Q: The target is a nucleotidyltransferase domain protein from Leptospira wolbachii: MAGLFFFQNRDVLKMIQNEIKEKLRQIAKSHEKDGLEIIGYFGSFATNSENNKSDLDVLFRTTKIAADKYPGWKIFNLYEEVRKELEEEFKLKVDLADIDALTEIGKKYIIPSVVYV

The starting antibody Fv, numbered sequentially along each chain, is: VH: DVQLQESGPSLVKPSQTLSLTCSVTGDFSTFTRWSWIRKFPGNRLEYMGYVNYLGFINYNPSLKSRISITRDTSKNQYYLDLNSVTTEDTATYYCANGPLEYWGQGTLVTVSA VL: DIVLTQSPATLSVTPGNSVSLSCRASQSVDTFLHWYQQKSHESPRLLIKAASTRLSGIPSRFSGSGSGTDFTLSINSVETEDFGMYFCQQDETYPLTFGGGTKLEIK

Predicted complex (target, then binder):
Amino acid sequence: MAGLFFFQNRDVLKMIQNEIKEKLRQIAKSHEKDGLEIIGYFGSFATNSENNKSDLDVLFRTTKIAADKYPGWKIFNLYEEVRKELEEEFKLKVDLADIDALTEIGKKYIIPSVVYV
Amino acid sequence: DVQLQESGPSLVKPSQTLSLTCSVTGDFSTFTRWSWIRKFPGNRLEYMGYVNYLGFINYNPSLKSRISITRDTSKNQYYLDLNSVTTEDTATYYCANGPLEYWGQGTLVTVSA
Amino acid sequence: DIVLTQSPATLSVTPGNSVSLSCRASQSVDTFLHWYQQKSHESPRLLIKAASTRLSGIPSRFSGSGSGTDFTLSINSVETEDFGMYFCQQDETYPLTFGGGTKLEIK
């Protein structure tokens, strides 16, 4: 039987967010040479409404380094590589979203909820 | 389910600038690069370059400083300018997305005096 | 630039027979090699991406294989609608390059 813990302490919630940020920073650093930047995360984990089926929604950007280094279909291999690394690190499903390719609706709902790294 | 359509003149005189427009419609939110490709008589295909929605460009070195690819994101239009054309620039010109999955119908441009 | 050499230049085949088209790269392109069909007066159509992954809607008689420098497009039991030009294309590095094509024609 799992213990019943009532977590109403904002310091505990801040500590969970700091763990997510640090893991994102570590993976982002290893891809700096590839021109991929992790901006932050959003969705249920950013609003503390996650459950055991929640995906981690990660917001990223590419630079000209990535644009030149990863032609055509090759850029999607970079995205998949990063997504798989994040899934191994977090042990849950990860969805990547390109901040620079968001629709106006996406911008309206995603940007305000982002926890920046 | 993205659609691309090329438009522009079909005849250009030598030494002039060839100018084409690619109009993009449909679900293009996942595509960030828009490419130009041309097909010469004799079935040789040449990648010309891309522009992305942020304005990053990459041109085939074979075109040197003759090529310019620009964009108007408010119209979802992408433009090809090829300066100082010769009869050797006669080709069918296509626009396509970054991975070259979706192509326009192509437009034949003849360079002739 | 990476040069893609396709052979044969022309392939004459009776419908119902099977064929293989070759694409050889001047240096490794890993699996970043793609196959297109272009029929008369049409735009190129992507058949196979990443050497072997068939696109949605492409008949199962088309298959691709290879990695590195040697690639093959196979068409089992050629149908009359399959005649036309076939191009390989690499996106390992810029500029993107195409092979010279193989014309598949009725025997």

A: Every structure and binding outcome discussed here is a computed prediction, not a measurement.

Q: The first variant has VL Lys49Leu and VL Asp91Glu. Both old residues contact the target's Trp73, and VL Asp91 also touches Pro71 and Gly72. Which direction does predicted affinity move?

A: Sharply downward, with no reliable pose. VL Asp91 hydrogen-bonds to the backbone of target Trp73, and a longer acid might misplace that bond, but either swap could be responsible.

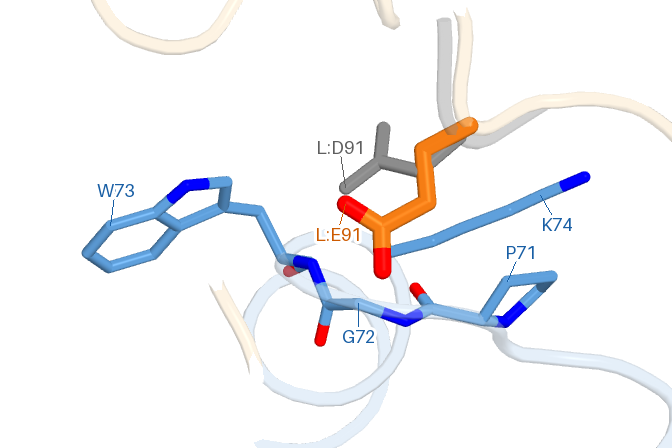
VL Asp91Glu overlaid on the earlier pose near target Pro71 to Lys74, with the old side chain gray, the new one orange and target residues blue. The close-ups each come from a single predicted structure, whose polar contacts are dashed; some don't hold up in repeat predictions, and the text doesn't count them.

Q: Take VH Pro99Ala with VL Tyr94Phe. The proline lies against target Gly72 and Trp73, the tyrosine against Pro71. Which way do they push binding?

A: Far downward in the prediction, leaving the binding position uncertain. Losing the proline's ring or the tyrosine's hydroxyl could weaken the hold on this target loop.

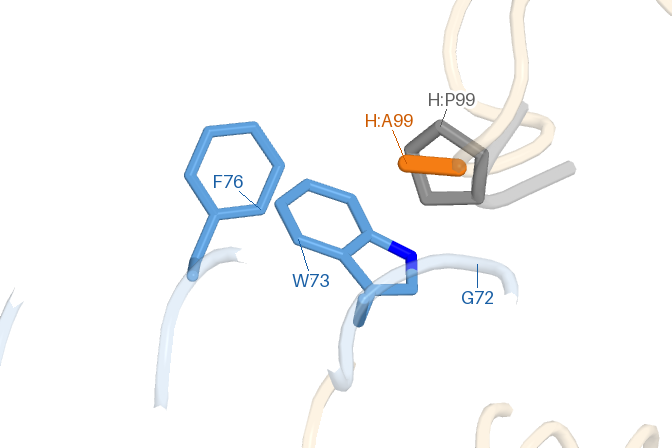
VH Pro99Ala near target Gly72, Trp73 and Phe76.

Q: VH Tyr53 rests on target Asp100 and Ala101, and VL Tyr94 on Pro71. Is a variant with VH Tyr53Trp and VL Tyr94Lys likely to gain or lose affinity?

A: Likely to lose a great deal, and no dependable pose emerges. Tryptophan may crowd its site, or lysine may cover the target's proline poorly.

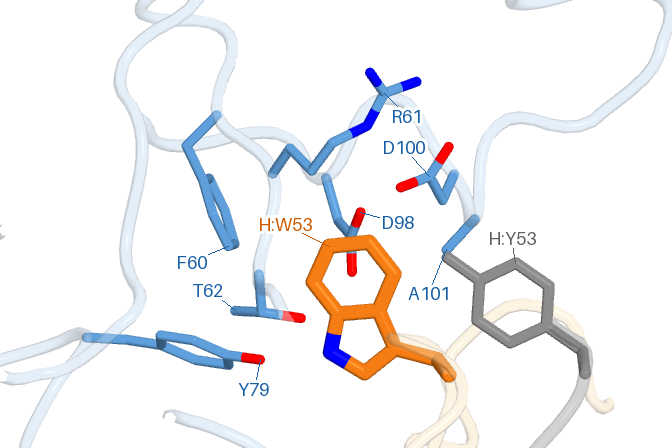
VH Tyr53Trp overlaid on the earlier pose near target Tyr79, Asp98, Asp100 and Ala101.

Q: At those same two contacts, do VH Tyr53His and VL Tyr94Trp compromise binding relative to the best design so far?

A: Yes, severely, according to the prediction. Without a trustworthy pose the cause is unclear, though keeping both positions aromatic does not appear sufficient.

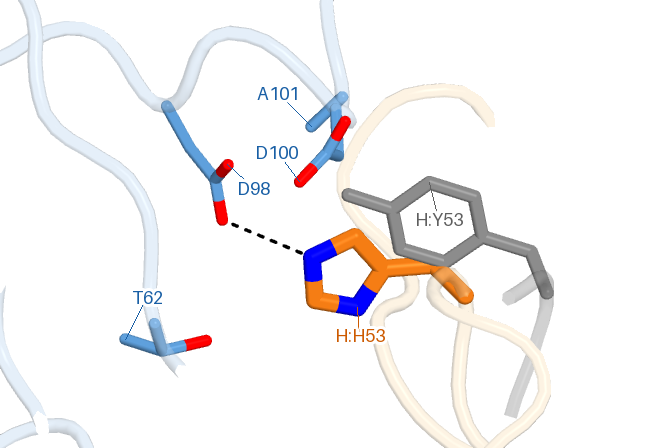
VH Tyr53His near target Thr62, Asp98, Asp100 and Ala101.

Q: VL Phe32 lies against target Lys74 and Asn77. Does VL Phe32Asp improve or worsen binding when paired with VL Tyr94Val, at the Pro71 contact?

A: It is predicted to worsen it greatly, again without a settled pose. An acid might seem to suit the target's lysine, but the pair gives up two rings and probably useful packing.

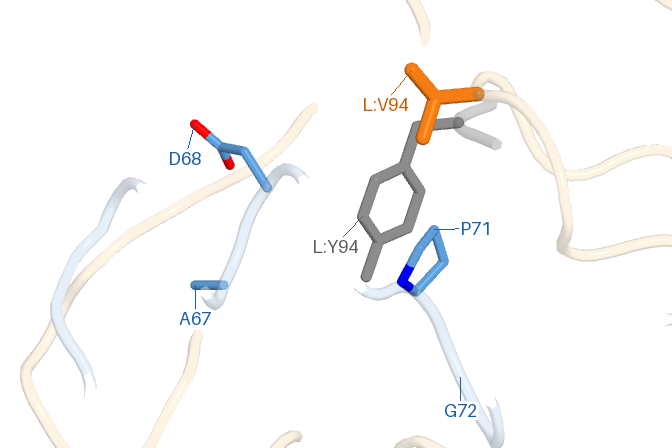
VL Tyr94Val overlaid on the earlier pose near target Ala67, Asp68, Pro71 and Gly72.

Q: VH Leu54 touches target Asp100, and VL Tyr94 touches Pro71. Where does predicted affinity go with VH Leu54Arg and VL Tyr94Ile?

A: Upward, making this the best design so far. VH Arg54 keeps the Asp100 contact and hydrogen-bonds to the backbone of target Thr62, also lying against Arg61 despite their like charges. VL Ile94 touches target Asp68 as well as Pro71. Arginine's reach and its charge beside an acid plausibly help, although neither swap is isolated.

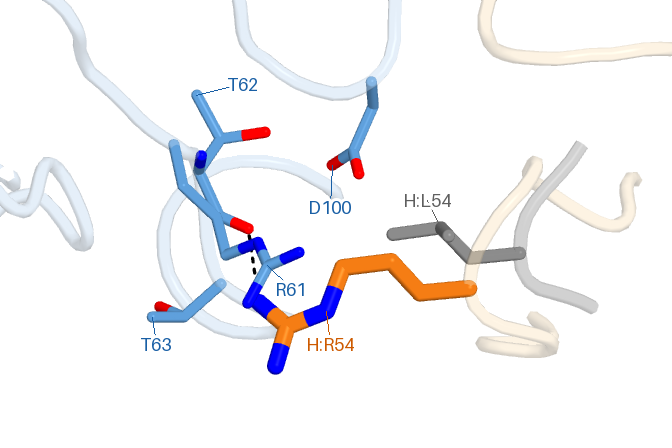
VH Leu54Arg near target Arg61, Thr62, Thr63 and Asp100.

Q: VH Ser29 only grazes target Ala101 and Thr103. In which direction does VH Ser29Tyr push binding, together with VL Ile94Tyr at the Asp68 and Pro71 contact?

A: Upward in the prediction, and both swaps are kept. VH Tyr29 settles against target Thr103, perhaps adding useful surface, while the restored VL Tyr94 touches Asp68 and Pro71 as isoleucine does. The improvement over the start therefore does not need isoleucine there.

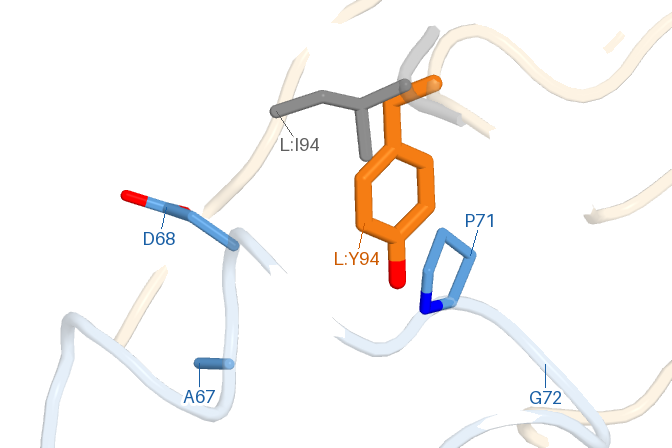
VL Ile94Tyr near target Ala67, Asp68, Pro71 and Gly72.

Q: In this design, VH Tyr53 hydrogen-bonds to target Asp98 and touches Asp100 and Ala101. VH Pro99 meets Gly72, Trp73 and Phe76. Are VH Tyr53Ala and VH Pro99Glu likely to gain or lose affinity?

A: Likely to gain, so this becomes the best design so far. VH Ala53 hardly reaches the target. VH Glu99 retains the position's backbone hydrogen bond to target Trp73 and lies against Trp73 and Phe76. VH Arg54 loses a salt bridge to target Asp100, but VH Thr32 now meets Ala101 and VH Arg33 bonds to the Gly72 backbone. Removing a bulky ring may let these neighbors seat better, though the credit belongs to the pair.

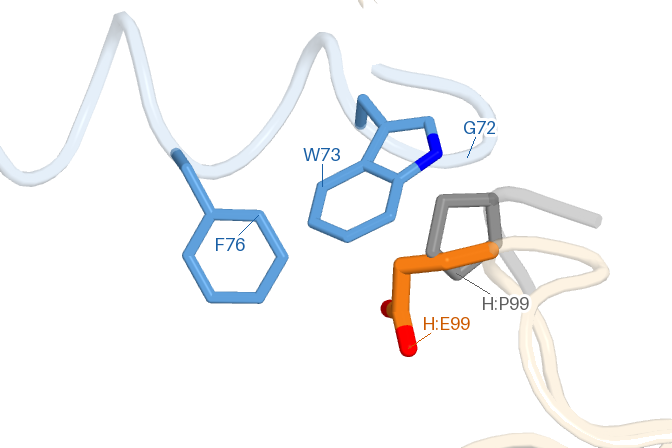
VH Pro99Glu near target Gly72, Trp73 and Phe76.

Q: VH Gly98 brushes target Gly72, while VL Tyr94 covers Asp68 and Pro71. Do VH Gly98Asn and VL Tyr94Pro compromise binding?

A: Yes, the predicted loss is large. VH Asn98 only skims target Phe76, VL Pro94 reaches Pro71 alone, and VH Arg33 stops packing against Gly72. Adding a proline or removing a glycine restricts the backbone, so either could distort a binding loop.

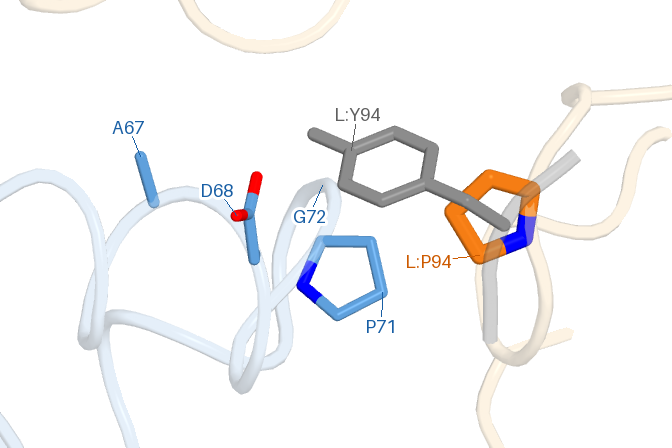
VL Tyr94Pro near target Ala67, Asp68, Pro71 and Gly72.

Q: VH Thr32 touches target Ala101, and VH Arg54 contacts Arg61, Thr62 and Asp100. Do VH Thr32Ile and VH Arg54Phe improve or worsen binding?

A: They worsen predicted binding considerably. VH Ile32 makes only glancing contact with target Tyr79 and Asp98, and VH Phe54 keeps just Asp100. Neither new side chain can form the usual hydrogen bonds, which probably suits this polar patch poorly.

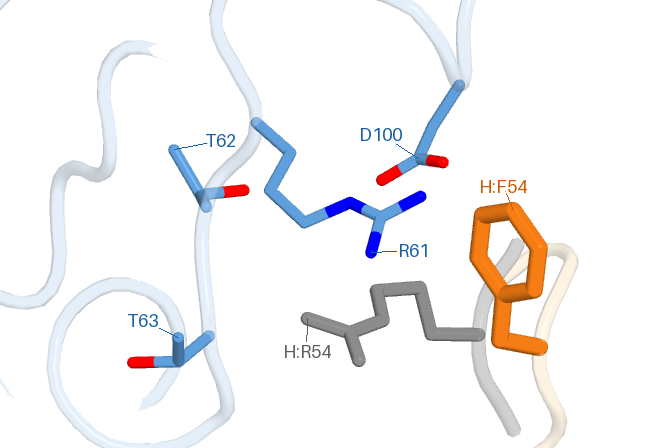
VH Arg54Phe near target Arg61, Thr62, Thr63 and Asp100.

Q: VH Arg54Asn changes that same arginine, and VH Glu99Asn changes the residue against target Trp73 and Phe76. Which direction does predicted affinity move?

A: Downward. VH Asn54 hydrogen-bonds to target Asp100 but misses Arg61 and Thr62. VH Asn99 preserves the Trp73 and Phe76 contacts and adds Gly72, while VH Arg33 loses its hold on Gly72. Polarity alone may not replace arginine's length.

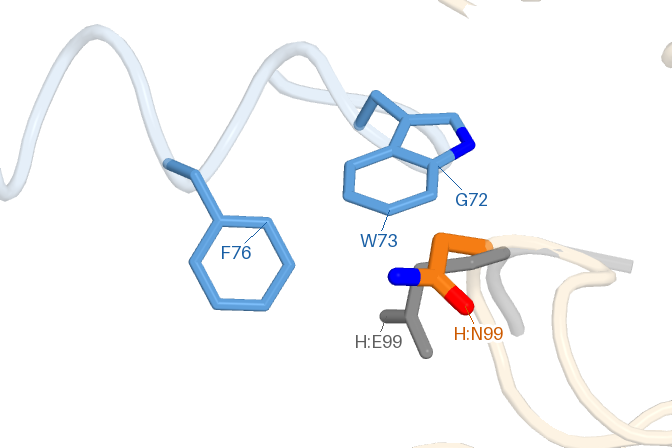
VH Glu99Asn near target Gly72, Trp73 and Phe76.

Q: VH Asn52 scarcely touches target Ala67. Which way does VH Asn52Leu push binding alongside VH Arg54Ala, at the Arg61, Thr62 and Asp100 contact?

A: Downward, as modelled. VH Leu52 packs against target Ala67, VH Ala54 retains only Asp100, and the pose shifts. VH Asp27 and VH Phe28 gain hydrogen bonds to target Thr103, while VH Arg33 and VH Tyr50 lose theirs to the Tyr70 and Ala67 backbones. The new contacts apparently fail to compensate.

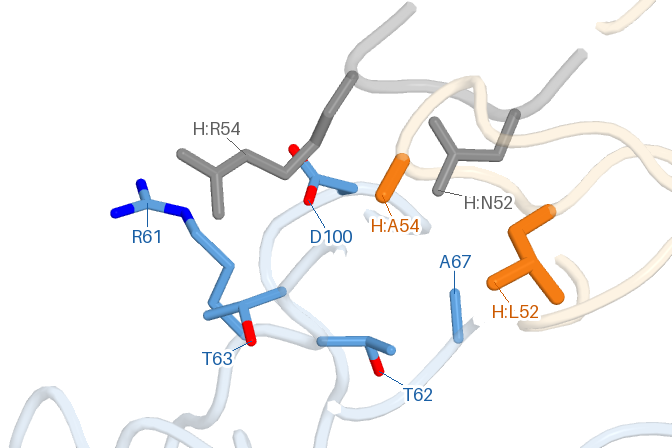
VH Arg54Ala and VH Asn52Leu near target Arg61, Thr62, Thr63, Ala67 and Asp100.

Q: VH Thr32 sits on target Ala101. VL Asp91 touches Pro71 and Gly72 and bonds to the Trp73 backbone. Are VH Thr32Asn and VL Asp91Phe likely to gain or lose affinity?

A: Likely to lose heavily. VH Asn32 makes only faint contacts. VL Phe91 lies against target Trp73 and Lys74 but cannot accept the hydrogen bond, and VL Leu46 loses contact with Trp73. A short hydrogen-bond acceptor probably fits here better than a ring.

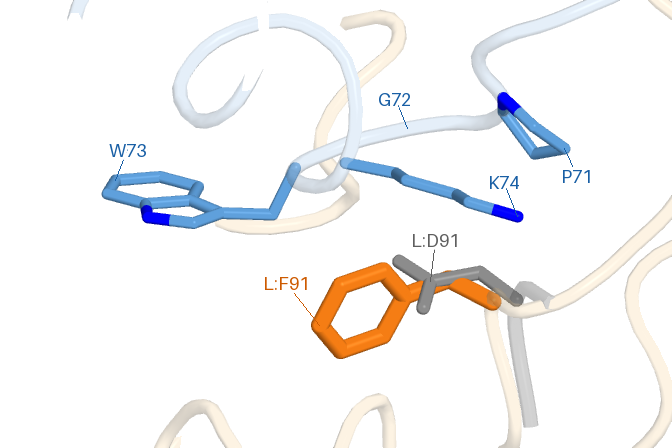
VL Asp91Phe near target Pro71, Gly72, Trp73 and Lys74.

Q: VL Phe32 covers target Lys74 and Asn77, and VL Tyr94 covers Asp68 and Pro71. Do VL Phe32Leu and VL Tyr94Arg compromise binding?

A: Yes, by a wide predicted margin. VL Leu32 finds no consistent contact, and VL Arg94 touches only target Pro71, without pairing with Asp68. VH Ile57 and VH Asn58 also lose hydrogen bonds to target Lys64 and Asp68. Leucine may lack the breadth of phenylalanine's flat ring.

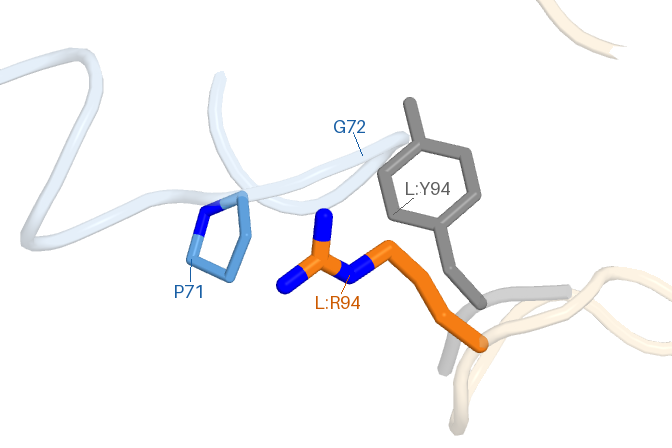
VL Tyr94Arg near target Pro71 and Gly72, with the earlier binder overlaid on the new pose.

Q: VH Glu99 contacts target Trp73 and Phe76, and VL Glu92 forms a salt bridge with Lys74. Do VH Glu99Tyr and VL Glu92Lys improve or worsen binding?

A: They are predicted to worsen it. VH Tyr99 keeps the old contacts and adds target Gly72. VL Lys92 retains a backbone hydrogen bond to target Lys74, but the salt bridge disappears. Charge reversal is a plausible cause, though the tyrosine may contribute.

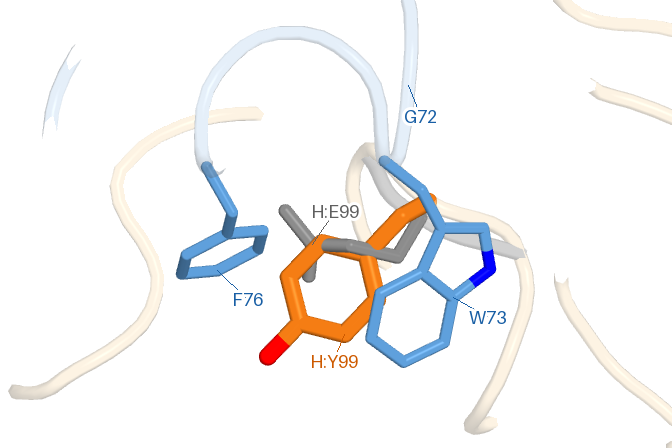
VH Glu99Tyr near target Gly72, Trp73 and Phe76.

Q: VH Arg33 hydrogen-bonds to the backbones of target Tyr70 and Gly72, and VL Phe32 meets Lys74 and Asn77. Where does predicted affinity go with VH Arg33Leu and VL Phe32Ser?

A: Steeply downward. VH Leu33 touches target Gly72, Ile75 and Phe76 but makes neither hydrogen bond, VL Ser32 has no lasting contact, and the pose moves. The pair probably removes two anchors.

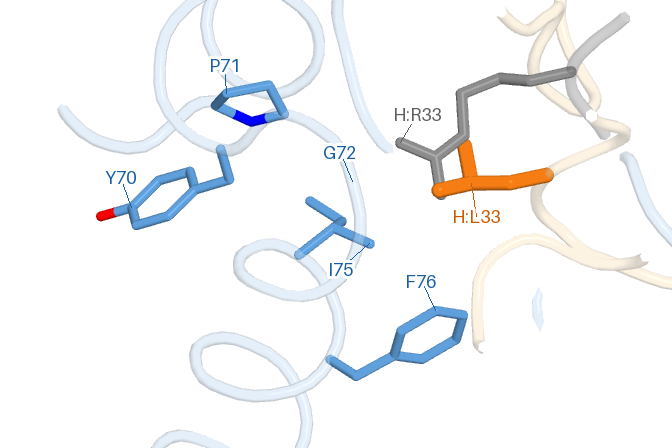
VH Arg33Leu near target Tyr70, Pro71, Gly72, Ile75 and Phe76.

Q: Which design is best overall?

A: The one carrying VH Ser29Tyr, Tyr53Ala, Leu54Arg and Pro99Glu, with VL back at its starting sequence. Its predicted binding is far better than the start's, and its interface is modelled with confidence: VH: DVQLQESGPSLVKPSQTLSLTCSVTGDFYTFTRWSWIRKFPGNRLEYMGYVNARGFINYNPSLKSRISITRDTSKNQYYLDLNSVTTEDTATYYCANGELEYWGQGTLVTVSA VL: DIVLTQSPATLSVTPGNSVSLSCRASQSVDTFLHWYQQKSHESPRLLIKAASTRLSGIPSRFSGSGSGTDFTLSINSVETEDFGMYFCQQDETYPLTFGGGTKLEIK

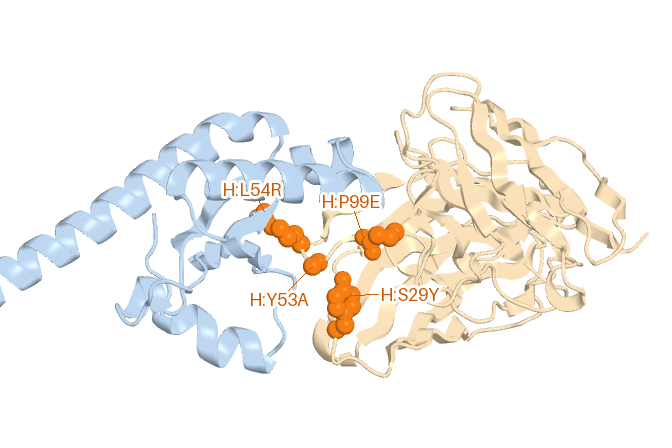
The final complex, with the target pale blue, the binder pale orange and side chains that differ from the start as orange spheres.

Q: What does this target want from a binder?

A: The predictions favor a close grip on target Pro71 through Lys74. Its Trp73 is surrounded by VH Glu99 and Glu101 and VL His34, Leu46 and Lys49. The target's backbone here is held by a long hydrogen-bond donor, VH Arg33, and a short acceptor, VL Asp91. Its Lys74 suits an acid at VL 92 and a flat ring at VL 32, while Pro71 suits tyrosine at VL 94, with isoleucine tolerated.

Alongside, VH Tyr50, Phe56, Ile57 and Asn58 hold target Thr63 through Asp68. Near target Asp100, the favored design has a long arginine at VH 54, a small residue at VH 53 and threonine at VH 32.

The predictions argue against replacing hydrogen-bonding anchors with hydrophobic groups, shrinking VL Phe32 or facing target Lys74 with positive charge. Because every variant pairs two swaps, these preferences for individual positions remain inferences.